Design review of a minibinder against a DUF2007 domain-containing protein

The target is a DUF2007 domain-containing protein from an Omnitrophica bacterium.

Target sequence: MSQLVKIKTFRSEIEAEVAATVLREEGIEPYIHSDDAGGFEPQLQITRGVDLLVEEEDSERALELLAANASPQRD

Starting binder sequence: SPAEIAEDKAITARFLAIMMPFVMENPDLSKEDQRLVKHALEVRRKMSLENKREILKEIEENGHTQENMLALLRKLVAMQ

Nothing here was measured: every structure and outcome is a computed prediction.

The first mutant is K9Y+L16K, in the binder's first helix. K9 grazes target E25 and E26, while L16 rests against target T21 and V22. Predicted engagement falls far below that of the starting design, which remains the incumbent. No reliable pose emerges. Putting a charge against valine is a plausible cause, though K9Y may contribute.

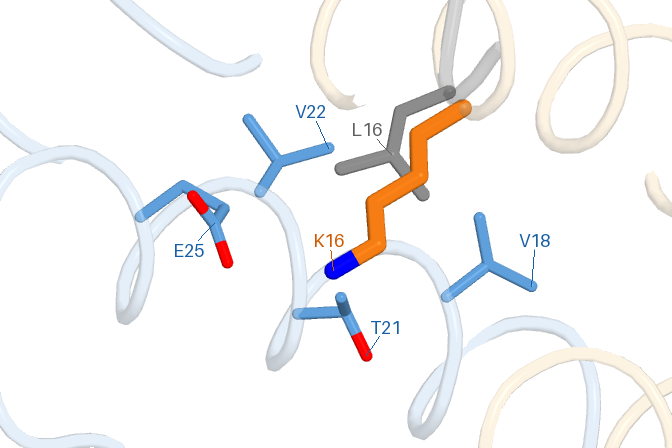
L16K near target V18, T21, V22 and E25, with the mutant laid onto the earlier pose, the old side chain gray, the new one orange and target residues blue. In every panel, a dashed line is a polar contact in that particular model; only those that persist from model to model count as bonds in the text.

A17M+V23A also changes the first helix, where A17 brushes target N69 and V23 lies against target I14, E15 and V18. The predicted bond is about as strong as the incumbent's, and neither mutation is kept. M17 finds no lasting partner, and A23 holds I14 and E15 but loses V18. Binder M19, L29 and L41 pick up target V18, I14 and E17 respectively, which may compensate for the smaller side chain.

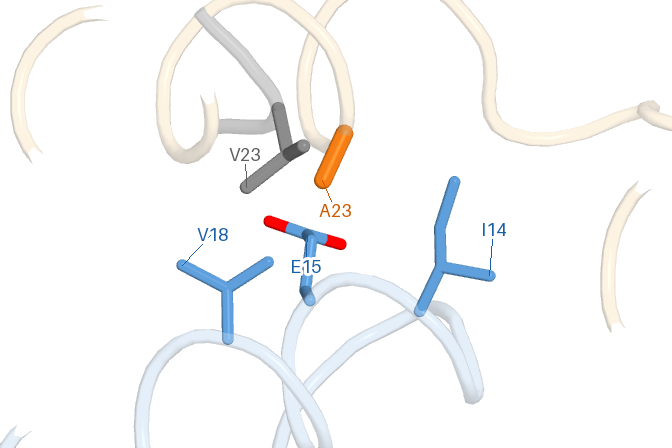
V23A beside target I14, E15 and V18.

K31I+Q34V moves to the second helix. K31 has no stable target contact, and Q34 leans on target I14. Were the binder to take on this pair, the predicted result would be a large loss of binding. The model cannot place the mutant with confidence. Both new residues are beta-branched and may suit the helix poorly, so adding nonpolar surface near I14 need not help.

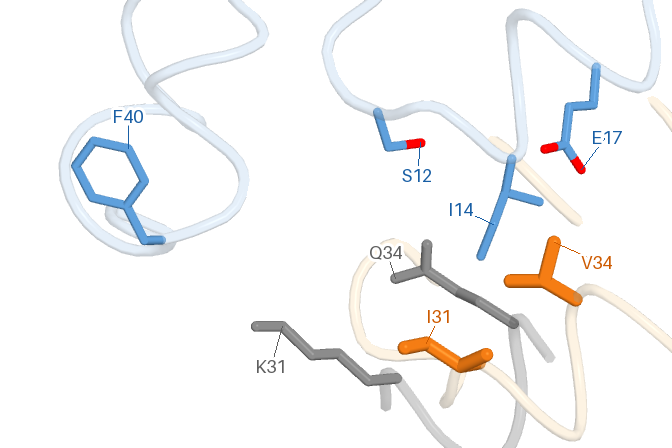
Q34V and K31I with target S12, I14, E17 and F40.

A17L+Q34T replaces the alanine near target N69 and the glutamine on target I14. The mutant shows a predicted affinity loss. Yet L17 packs against N69, T34 retains I14, and binder K38, L41 and R44 gain contacts with target I14, E17 and E25 respectively. These contacts do not explain the decline.

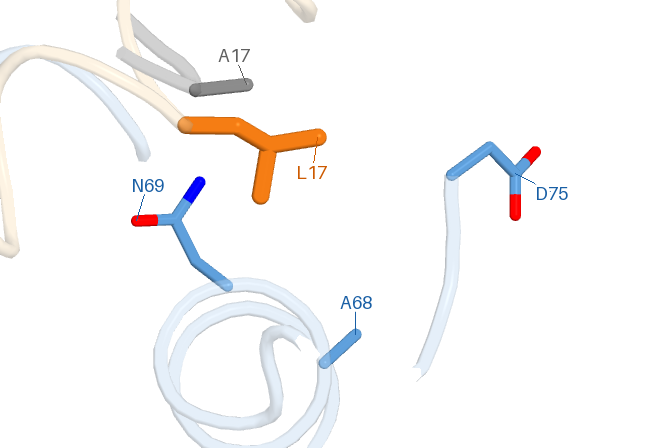
A17L with target A68, N69 and D75.

T12V+M20A alters the first helix, where T12 sits against target E25 and M20 covers target V18 and A19. Predicted engagement is sharply reduced, and no dependable pose remains. Alanine probably leaves a nonpolar patch uncovered, while valine removes a hydroxyl beside an acid. Either could be responsible.

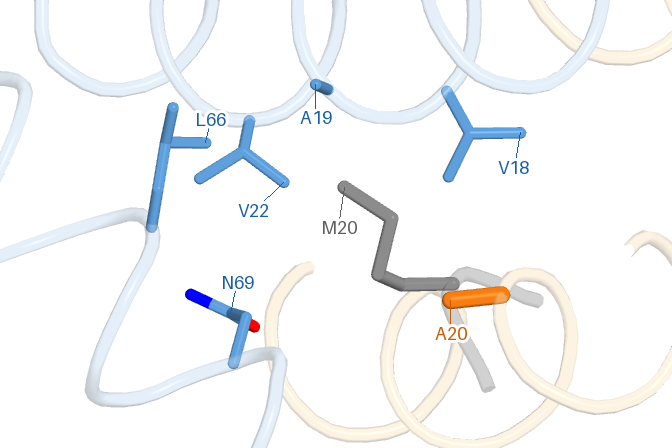
M20A with target V18, A19, V22, L66 and N69.

In E25I+K38L, binder E25 on the first helix only skims target S71, whereas K38 on the second forms a salt bridge with target E17. The mutant's modelled bond is weaker than the incumbent's. I25 makes no steady contact, and L38 lies against I14 and E17. That packing seems a poor substitute for the charge pair, although its effect is not isolated.

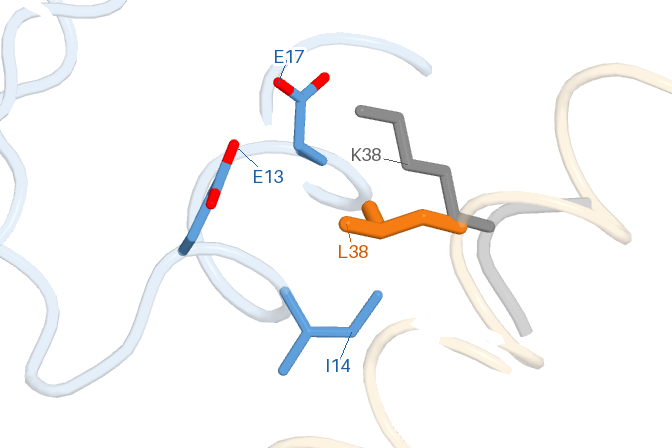
K38L with target E13, I14 and E17.

Q34E+L41Y changes two second-helix residues: Q34 on target I14, and L41, which lightly touches target V18 and T21. Adopting them would bring a large predicted loss of binding. The complex has no trustworthy pose. An extra acid may be repelled by this glutamate-rich target helix, and tyrosine may be too bulky for its position.

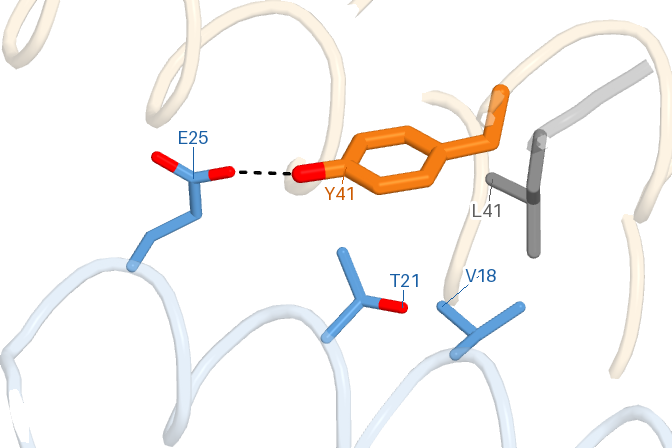
L41Y with target V18, T21 and E25.

P21L+V23D replaces a first-helix proline that grazes target N69 and the valine on target I14, E15 and V18. Predicted affinity drops. L21 has no steady partner, while D23 keeps I14 and hydrogen-bonds to target S12. The pose shifts: binder T12, L16 and M20 lose target E25, V22 and A19 respectively, though L16 gains V18 and L41 gains E17. Aspartate may be seeking a polar partner at the expense of packing along the helix.

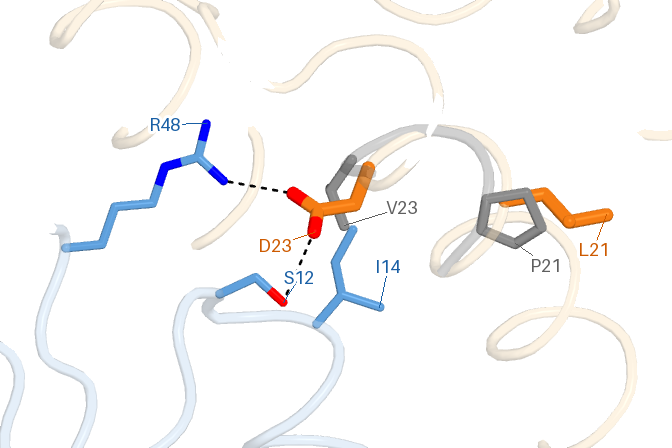
V23D and P21L with target S12, I14 and R48, the old binder laid onto the new pose.

Q34R+V37L enlarges the second-helix residues that sit on target I14. Computed engagement is far below the incumbent's, with no credible pose. Crowding around I14 is one explanation. Every replacement of Q34 so far has accompanied a loss, but always alongside another mutation.

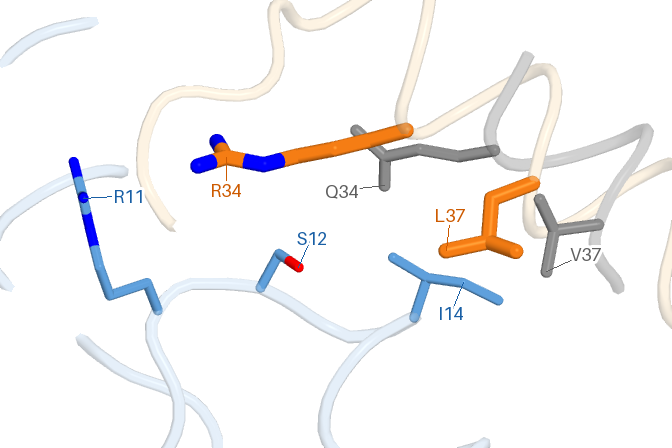
Q34R and V37L with target R11, S12 and I14.

A17R+K52R changes the alanine brushing target N69 and a third-helix lysine with no steady target contact. The predicted bond is stronger, and this mutant becomes the incumbent. R17 still only grazes N69, R52 has no lasting contact, and binder M20 gains target L66. Added positive charge may suit the acidic target, but the contacts say little about which mutation helps.

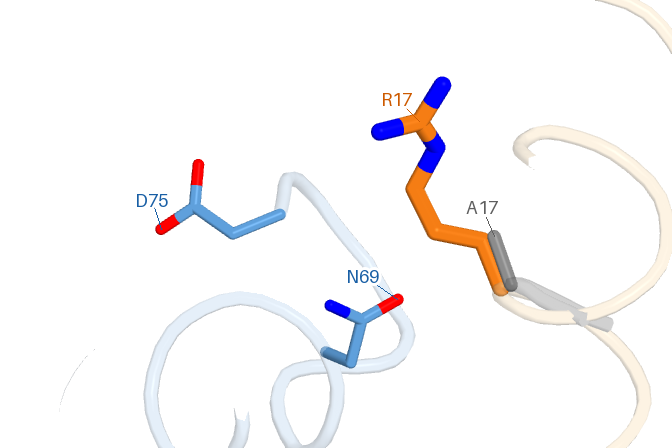
A17R with target N69 and D75.

A13R+P21E is built on that design. In the first helix, A13 has no stable partner and P21 lightly touches target N69 and P72. With these mutations, binding is expected to improve, and both are carried forward. R13 forms a salt bridge with target E26 as binder K9 loses its own, E21 makes no steady contact, and M20 releases target L66 and N69. Arginine may be better placed than K9 to reach E26, and removing proline may steady the helix.

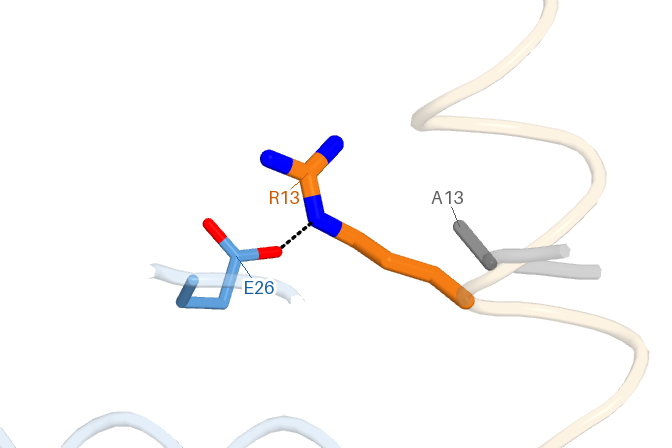
A13R beside target E26.

M19Y+L41N alters the first-helix methionine that skims target V18 and the second-helix leucine that now packs against it. The mutant shows a large predicted affinity loss and cannot be placed reliably. Asparagine would offer V18 a poorer nonpolar partner, and tyrosine could crowd it.

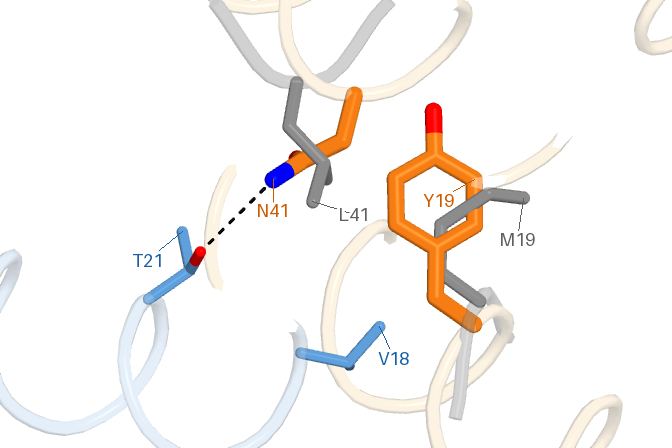
L41N and M19Y with target V18 and T21.

R17Q+V23R returns to the first helix. In the incumbent, R17 hydrogen-bonds to the backbone of target N69 and lies along N69, S71 and P72, while V23 rests on target I14, E15 and V18. Modelled engagement is greatly reduced, with no convincing pose. Glutamine gives up arginine's reach and charge, and a long charged residue probably fits poorly where valine sat.

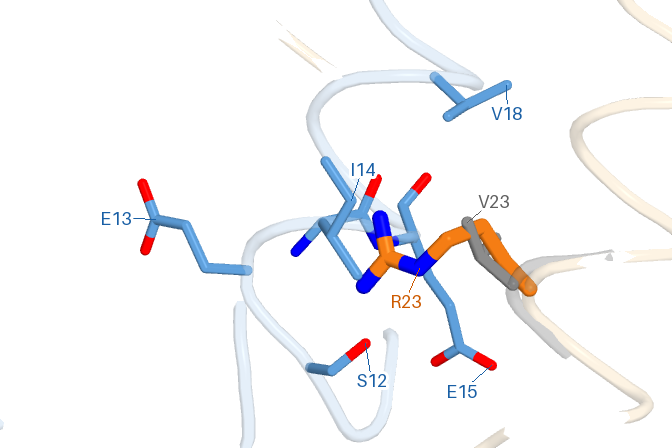
V23R with target S12, E13, I14, E15 and V18, the mutant laid onto the earlier pose.

R17V+R45Y removes the arginine bonded to the target N69 backbone and a second-helix arginine paired with target E25. The computed bond is weaker than the incumbent's. V17 merely packs against N69, and Y45 offers E25 a hydrogen bond in place of a salt bridge. Losing either polar interaction could account for the decline.

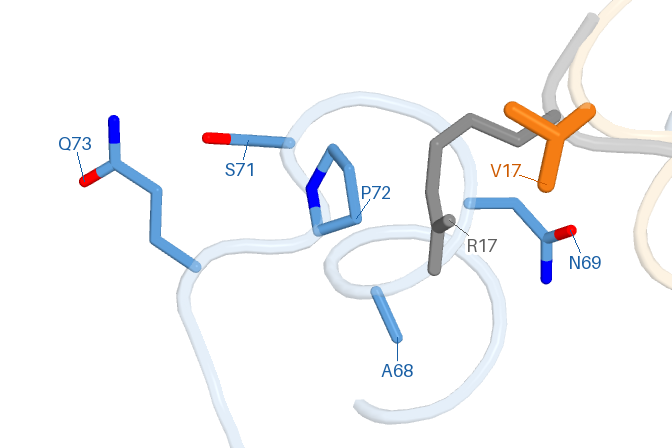
R17V with target A68, N69, S71, P72 and Q73.

A6L+M24Q changes first-helix A6, which has no steady target contact, and M24, which lies against target E15. Taking on the pair brings a predicted improvement in binding, making it the incumbent. L6 still has no partner on the target, Q24 keeps E15, and binder M20 gains E15 too. An amide may suit the glutamate better than methionine does, though an indirect effect of L6 is possible.

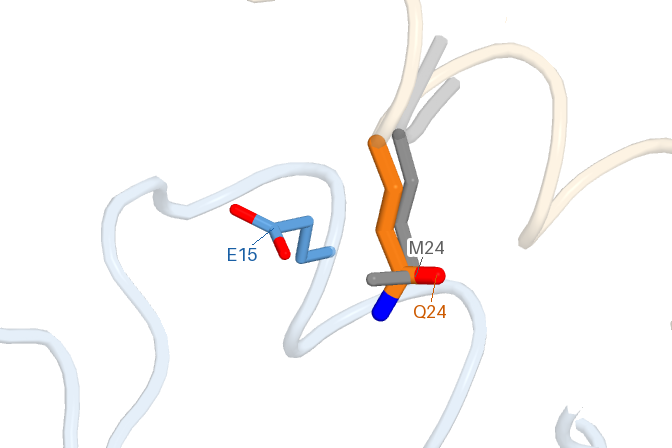
M24Q beside target E15.

T12K+V23M replaces the first-helix threonine on target E25 and the valine on target I14 and E15. Predicted affinity falls steeply, and the mutant is set aside. With no confident pose, there is no evidence that lysine pairs with E25. Methionine may overfill position 23, consistent with the earlier results for arginine and alanine, but both mutants at T12 have also fared badly.

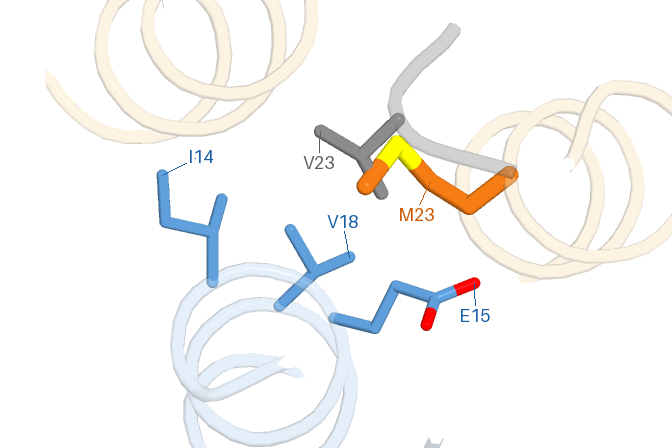
V23M with target I14, E15 and V18.

The best design is therefore A6L+A13R+A17R+P21E+M24Q+K52R. It is predicted to bind far better than the start, with a confidently modelled interface.

Final binder sequence: SPAEILEDKAITRRFLRIMMEFVQENPDLSKEDQRLVKHALEVRRKMSLENRREILKEIEENGHTQENMLALLRKLVAMQ

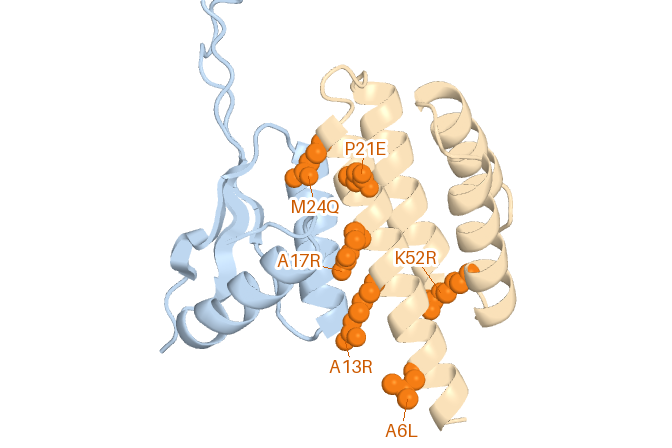
The final complex, with the target pale blue, the binder pale orange and side chains that differ from the start as orange spheres.

The predictions favor close nonpolar packing along the target helix that carries I14, V18, A19, T21 and V22. Binder L16, M19, M20, V23, V37 and L41 supply it, with Q34 also resting on I14 and T12 on target E25. Position 23 appears to need a small, uncharged side chain, and glutamine and threonine remain the best-supported choices at 34 and 12.

Around that core, the predictions favor long basic or polar side chains: binder R13 at target E26, K38 at target E17, R45 at target E25 despite nearby target R24, and Q24 at target E15. Binder R17 hydrogen-bonds to the backbone of target A68 and also engages N69.

They disfavor charge or extra bulk in the core, shrinking M20, making position 41 polar, and trading the salt bridges for neutral contacts. Because every mutation came in a pair, these preferences for individual positions remain inferences.